Student: The target is a bacterial plasmid stabilization protein: MPADKYQVRFLSIAEEDFTEIISFIAADNPTAAFAMANKIEKNLELLSENPNLGRIPREEEIRILGYRYLIVQNYLIFYTMEEKTIFVHRILHGARNYKTLL

The starting minibinder is: LLDPDLYVSDPEVRRAWRELLEAIEELAAEGAREDVTQAAIDRVRAALARKNEASRGHPSPPLSMVRELAELLIEVGRIARAQERRERRARQ

Modelled complex:
């Protein structure tokens, strides 16, 4: 029983982000879509074991809110931590202006 | 398997999930009969929108359930794109 792991929970908008990203990739390449889903899950498992793995944003307004992010290929996974829970807020393409979406 | 009754506590969110899964099941049944209608595709899209709206402000279900929904939506997308191609060819 992994008593020292953080729980990982999606906010509902991050759930939408996840399903939209996977569907977008699958339109051209279903195999790549499954691979991306696996990669995201693997990175979230690593995060559950080491919650400070994510990078700290440079933008002060995002940083003071407690955001960190992981990079998985072209996507950023934005999360916060509270007690023993990691809250995934958004999963966004790295080219987007994510400050307006947090 | 996806079971909203096991993992979704809010009754409104649970109902929205059930309606989505039922719409997906109906579309899959049309796909198996090779008789896909735009109405069934539209019902899935509308049910997904209602599930997303109802879910806002509530905890998401377990990641495994979210992952399974993503896989179902891959198949819905494949069916929808195939139907769009058939309709385009019929107009030419």
């Amino acid at each position: 029983m992994p008593a020292d792991k953080y729980q990982v929970r999606f906010l509902s908008i991050a759930e939408e982000d996840f399903t939209e990203i996977i569907s977008f990739i699958a339109a051209d390449n279903p195999t790549a879509a499954f691979a991306m889903a696996n990669k995201i899950e693997k990175n979230l498992e690593l995060l559950s074991e080491n919650p400070n793995l994510g990078r700290i944003p440079r933008e002060e307004e995002i940083r003071i809110l407690g955001y960190r992010y992981l990079i998985v290929q072209n996507y950023l996974i934005f999360y916060t931590m509270e007690e023993k829970t990691i809250f995934v807020h958004r999963i966004l393409h790295g080219a987007r202006n994510y400050k307006t979406l947090l | 398997l996806l079971d909203p009754d096991l993992y979704v506590s809010d009754p409104e969110v649970r109902r929205a999930w059930r309606e989505l899964l039922e719409a997906i099941e109906e579309l899959a049944a049309e796909g198996a009969r090779e008789d896909v209608t735009q109405a069934a595709i539209d019902r899935v899209r509308a049910a997904l929108a209602r599930k997303n709206e109802a879910s806002r402000g509530h905890p998401s279900p377990p990641l495994s359930m979210v992952r399974e929904l993503a896989e179902l939506l891959i198949e819905v997308g494949r069916i929808a794109r195939a139907q769009e191609r058939r309709e385009r060819r019929a107009r030419q």

Where do they meet?

Tutor: Mostly along target helices. Binder helix 3 covers a largely nonpolar patch around target F18, I22 and F34, while helix 2 and the following loop meet the target's acidic E15 and E16 and a strand at F10. All structures and outcomes here are predictions, with no measured affinities behind them.

Student: What does W17N do to the starting design?

Tutor: Predicted affinity is much lower, with no reliable placement of the binder. This helix 1 tryptophan only grazes target E15, so its bulk may matter more for supporting the binder's fold.

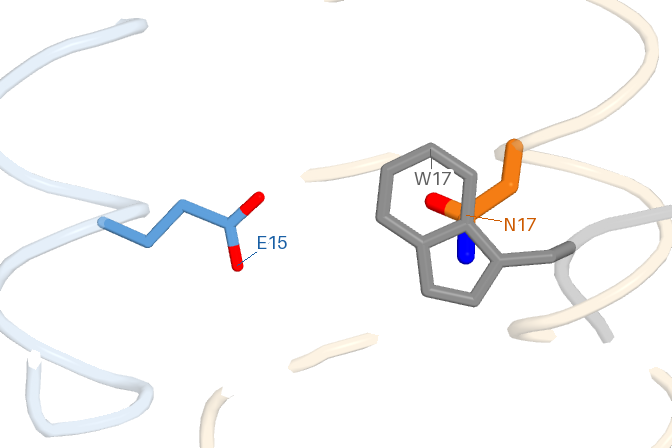
W17N near target E15, with the old side chain gray, the new one orange and target residues blue. Here and below, any dashes link polar atoms that lie close in one sampled model; the text follows the consensus of the predictions, so the two can differ.

Student: And N52K with I74K?

Tutor: The pair is predicted to destabilize the complex greatly, leaving its arrangement uncertain. Binder N52 lies against target E16, and I74 against target I22, A26, A33 and F34. Burying a charge in that nonpolar patch is probably costly, but neither edit is isolated.

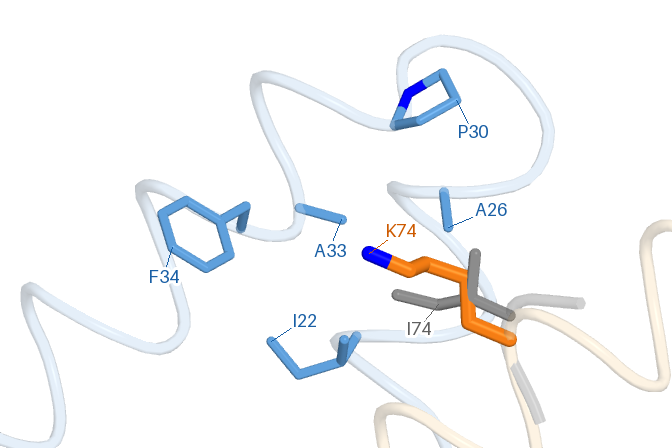
I74K with target I22, A26, P30, A33 and F34.

Student: What about R56N?

Tutor: It lowers predicted affinity. The loop arginine forms a salt bridge with target E16, whereas the shorter, neutral asparagine merely brushes target S12. New hydrogen bonds from binder S60 apparently don't compensate.

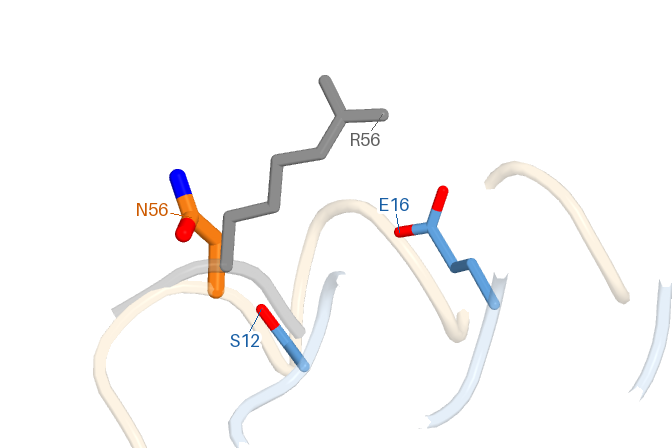
R56N with target S12 and E16.

Student: How does K51R fare?

Tutor: Predicted affinity falls sharply. Both side chains form a salt bridge from helix 2 to target E15, so the contacts don't explain the drop.

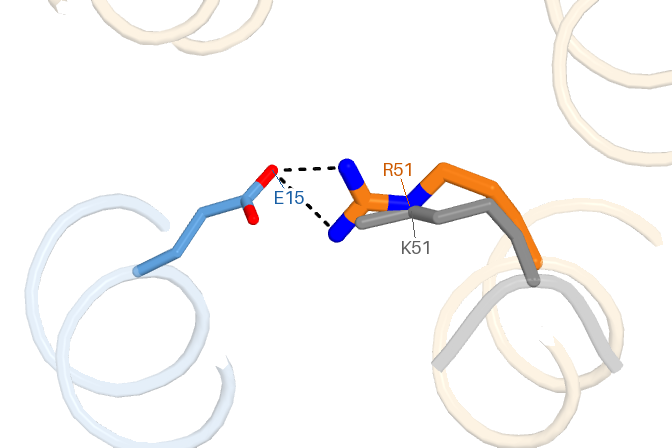
K51R with target E15.

Student: What happens with P61L?

Tutor: It is predicted to stabilize the complex and joins the parent sequence, the best design so far, on which each round builds. The loop proline hardly reaches target E15. Leucine rests against it and makes a backbone-to-backbone hydrogen bond with target F10, plausibly because it has the amide hydrogen proline lacks. Binder S55 and S60 also gain hydrogen bonds to target S12 and R9, respectively, though S60 loses one to E15.

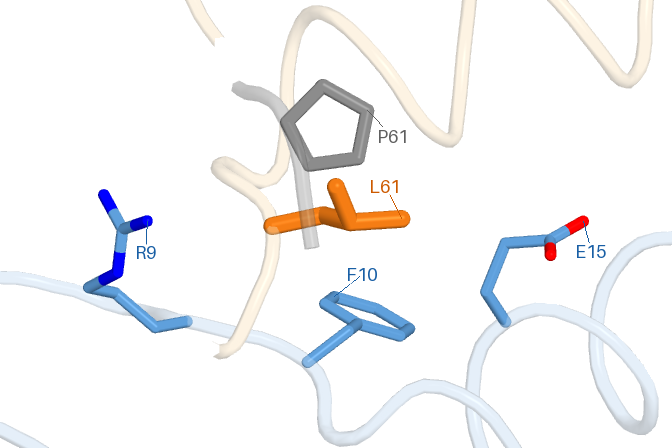
P61L with target R9, F10 and E15.

Student: And L63D?

Tutor: Predicted affinity is lower. This helix 3 leucine touches target F10 and E41. Aspartate keeps F10 and gains a backbone hydrogen bond with target V8, but its negative charge may be unwelcome near E41.

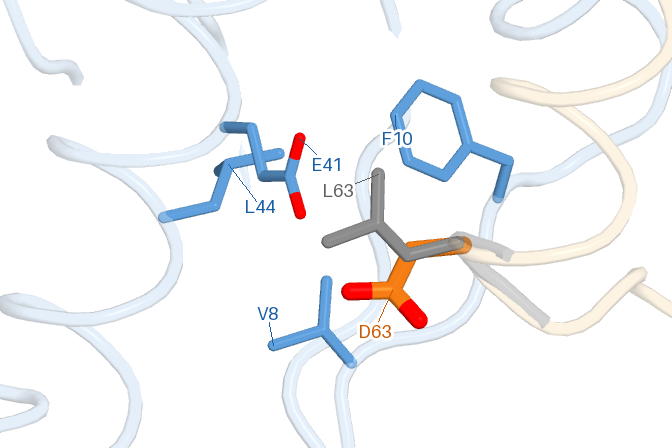
L63D with target V8, F10, E41 and L44.

Student: What does N52P do?

Tutor: It is predicted to destabilize the complex severely. Asparagine sits against target E16, but with proline no dependable binding arrangement emerges. Proline probably distorts helix 2.

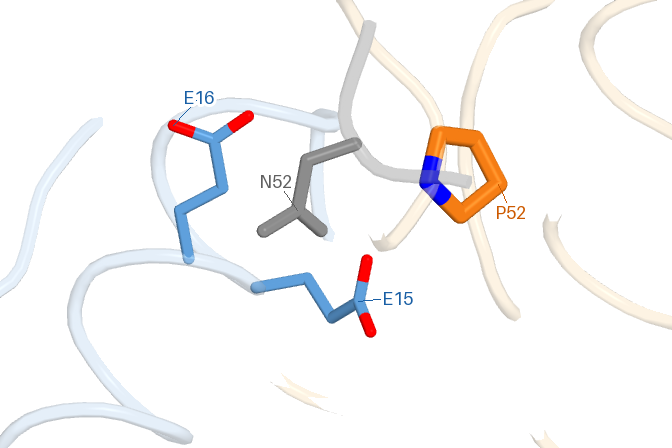
N52P with target E15 and E16.

Student: How about N52G with V66F?

Tutor: Together they lower predicted affinity. Glycine nearly loses touch with target E16, while phenylalanine keeps valine's partners, target F10, E15 and F18. Binder S60 also shifts its hydrogen bonding from target R9 to F10. A looser helix or crowding could be responsible.

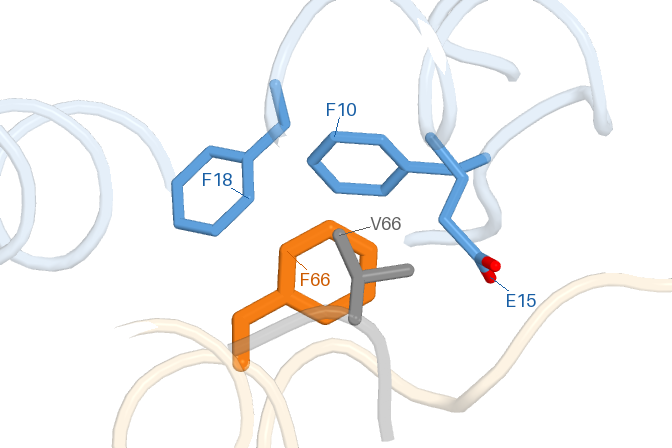
V66F with target F10, E15 and F18.

Student: And V66S alone?

Tutor: Predicted affinity is lower than the parent sequence's. Serine touches the same target residues from helix 3, but a small polar group probably suits the rings of F10 and F18 less well than valine does.

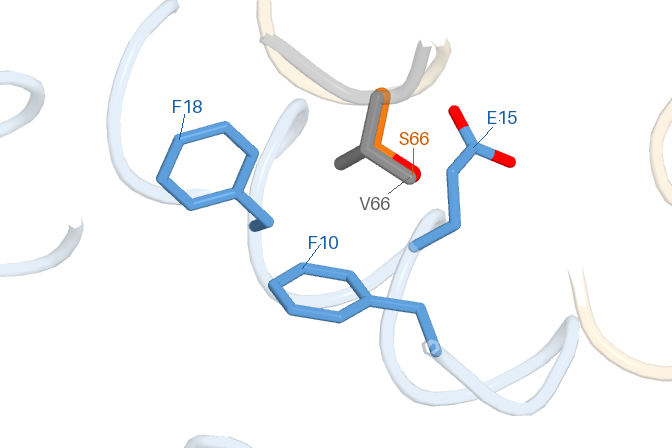
V66S with target F10, E15 and F18.

Student: What comes of A70L?

Tutor: It is predicted to destabilize the complex. Alanine fits against target F18 and I22, and leucine adds T19. However, binder R67 loses target A37 and R81 loses target A27, suggesting that the extra bulk nudges helix 3 aside.

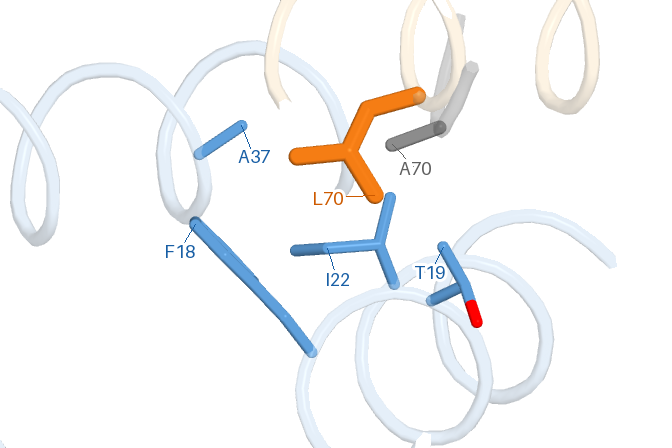
A70L with target F18, T19, I22 and A37.

Student: What about R56H?

Tutor: Predicted affinity goes down. Like asparagine, histidine only skims target S12 and gives up the bridge to E16. Both results suggest this position needs reach and positive charge.

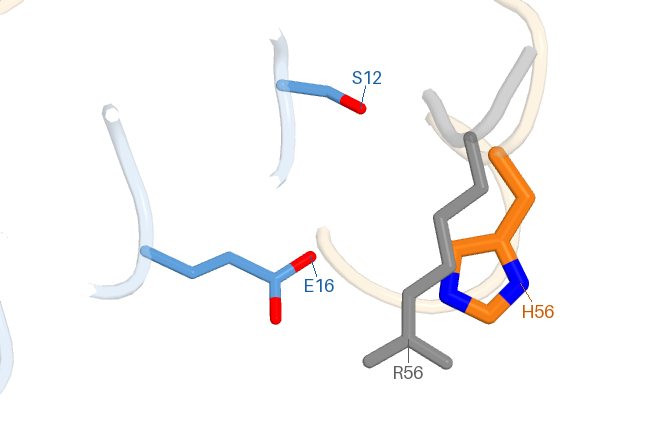
R56H with target S12 and E16.

Student: And P62A?

Tutor: Predicted affinity is far lower. The loop proline lightly touches target V8 and R9. Alanine settles against R9, but binder R56 loses its salt bridge and S60 its side-chain hydrogen bond to R9. Proline's rigidity may organize this loop.

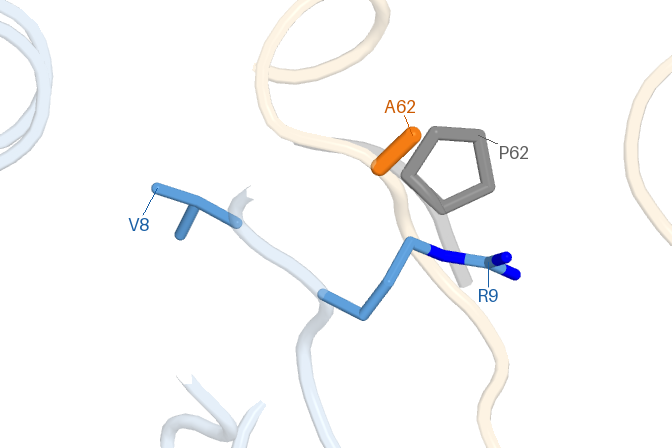
P62A with target V8 and R9.

Student: What do L73H and I74W do together?

Tutor: They are predicted to destabilize the complex strongly, and the binder's position becomes unclear. Binder L73 covers target T19, and I74 meets target I22, A26 and F34. Rings may fit poorly here, though either edit could be responsible.

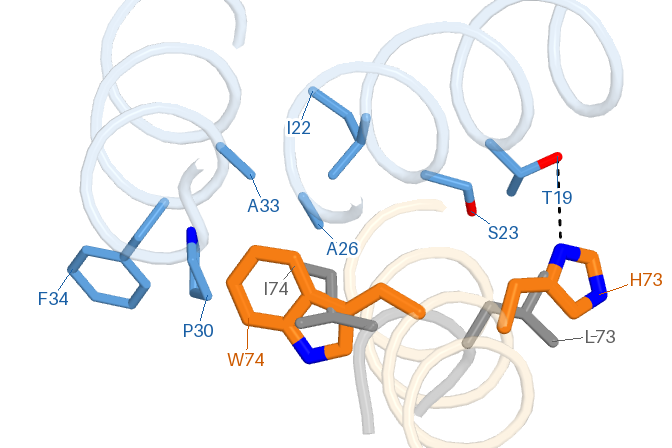
L73H and I74W with target T19, I22, S23, A26, P30, A33 and F34.

Student: How does L63K fare?

Tutor: Predicted affinity is essentially unchanged, and the parent sequence keeps leucine. Lysine retains target F10, bonds to the V8 backbone and forms salt bridges with target E41 and E45. Those acids may explain why it is tolerated where aspartate is not, while the cost of shedding water may cancel any gain.

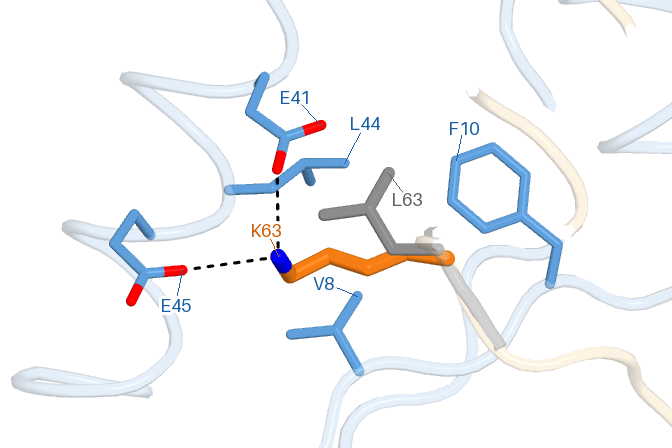
L63K with target V8, F10, E41, L44 and E45.

Student: What about V66L?

Tutor: It brings much lower predicted affinity. Leucine keeps target F10 and F18 but loses E15, and binder S60 loses contacts with target R9 and L11. Alongside serine's result, this suggests that both nonpolar character and valine's compact shape matter.

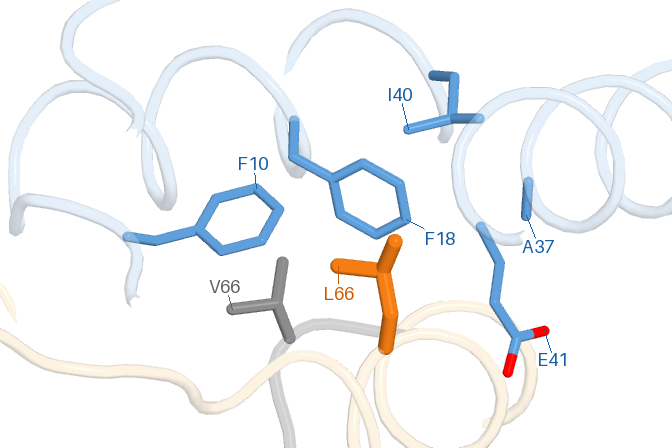
V66L with target F10, F18, A37, I40 and E41, the old binder overlaid on the new pose.

Student: And P62T?

Tutor: It is predicted to destabilize the complex considerably. Like alanine, threonine lies closer against target R9 than proline does, while binder S60 loses its packing with target R9 and F87. Again, loop shape seems to outweigh direct contact.

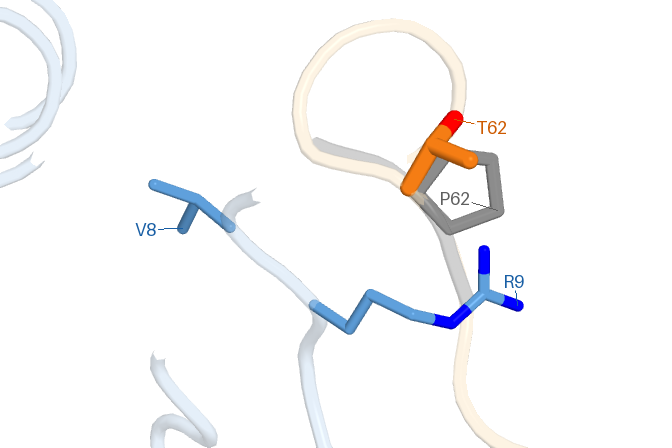
P62T with target V8 and R9.

Student: What does R81K do?

Tutor: Predicted affinity stays about level, so the edit is not kept. Far along helix 3, arginine touches target A27 and donates a hydrogen bond to the A26 backbone. Lysine bonds to the A27 backbone instead, apparently an even trade.

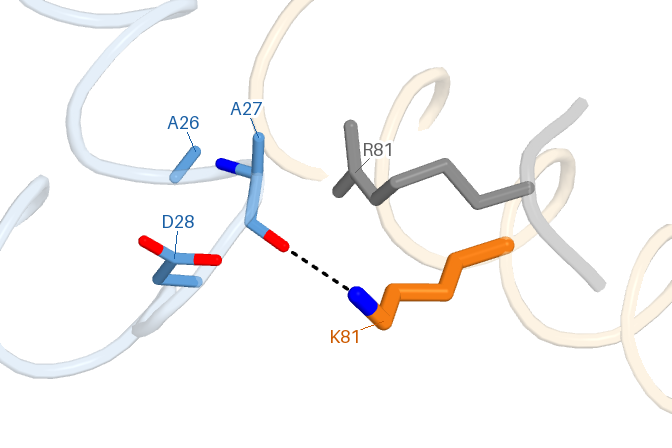
R81K with target A26, A27 and D28.

Student: And R81M?

Tutor: Predicted affinity is higher, and the edit enters the parent sequence. Methionine gives up the hydrogen bond and lies against target D28 and P30, where an uncharged chain may suit the proline ring. Binder L63 gains a backbone bond with target V8 and I74 reaches P30, but both also happen with R81K, so they are unlikely to explain the gain.

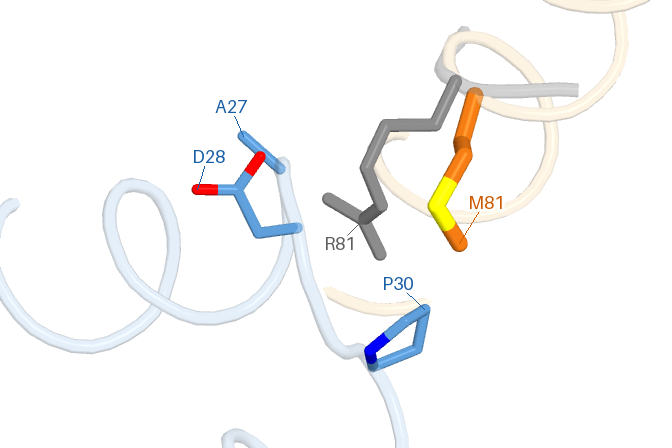
R81M with target A27, D28 and P30, the old binder overlaid on the new pose.

Student: What about E71D with G77E?

Tutor: The pair is predicted to stabilize the complex and is kept. Shortening binder E71 nearly removes its contact with target F34. Glycine 77 has no steady partner, whereas glutamate lies against target A26 and A27, and binder I74 regains A26, which it lost with R81M. Replacing glycine may also firm up helix 3, but the credit cannot be divided.

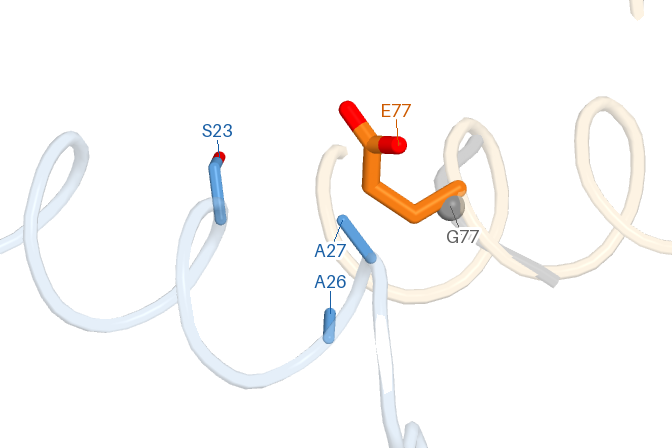
G77E with target S23, A26 and A27.

Student: Which design is best overall?

Tutor: The one carrying P61L, E71D, G77E and R81M, with much higher predicted affinity than the start and a confidently modelled interface: LLDPDLYVSDPEVRRAWRELLEAIEELAAEGAREDVTQAAIDRVRAALARKNEASRGHPSLPLSMVRELADLLIEVERIAMAQERRERRARQ

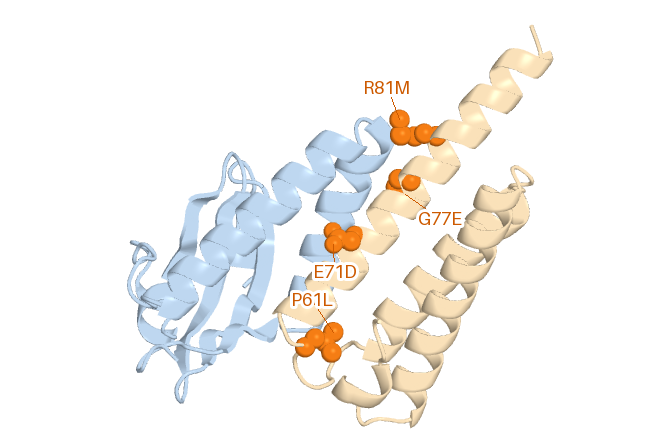
The final complex, with the target pale blue, the binder pale orange and side chains that differ from the start as orange spheres.

Student: So what does this target want from a binder?

Tutor: The predictions favor closely fitting nonpolar side chains along binder helix 3: V66 against target F10 and F18, a small A70 against F18, L69 and L73 over T19, and I74 in the patch around I22 and F34. Methionine suits position 81 beside target P30, and glutamate at 77 helps at least when paired with D71.

Positive binder residues meet the target's acids: K51 with E15, R56 with E16 and R67, which is never varied, with E41. In the loop, the predictions favor L61, whose backbone bonds to target F10, followed by proline at 62.

They disfavor shorter neutral residues at 56, an acid at 63, extra bulk at 66 or 70, serine at 66, proline at 52, and giving up W17 or P62. Even arginine for K51 is predicted to cost heavily, so matching charge alone is not enough.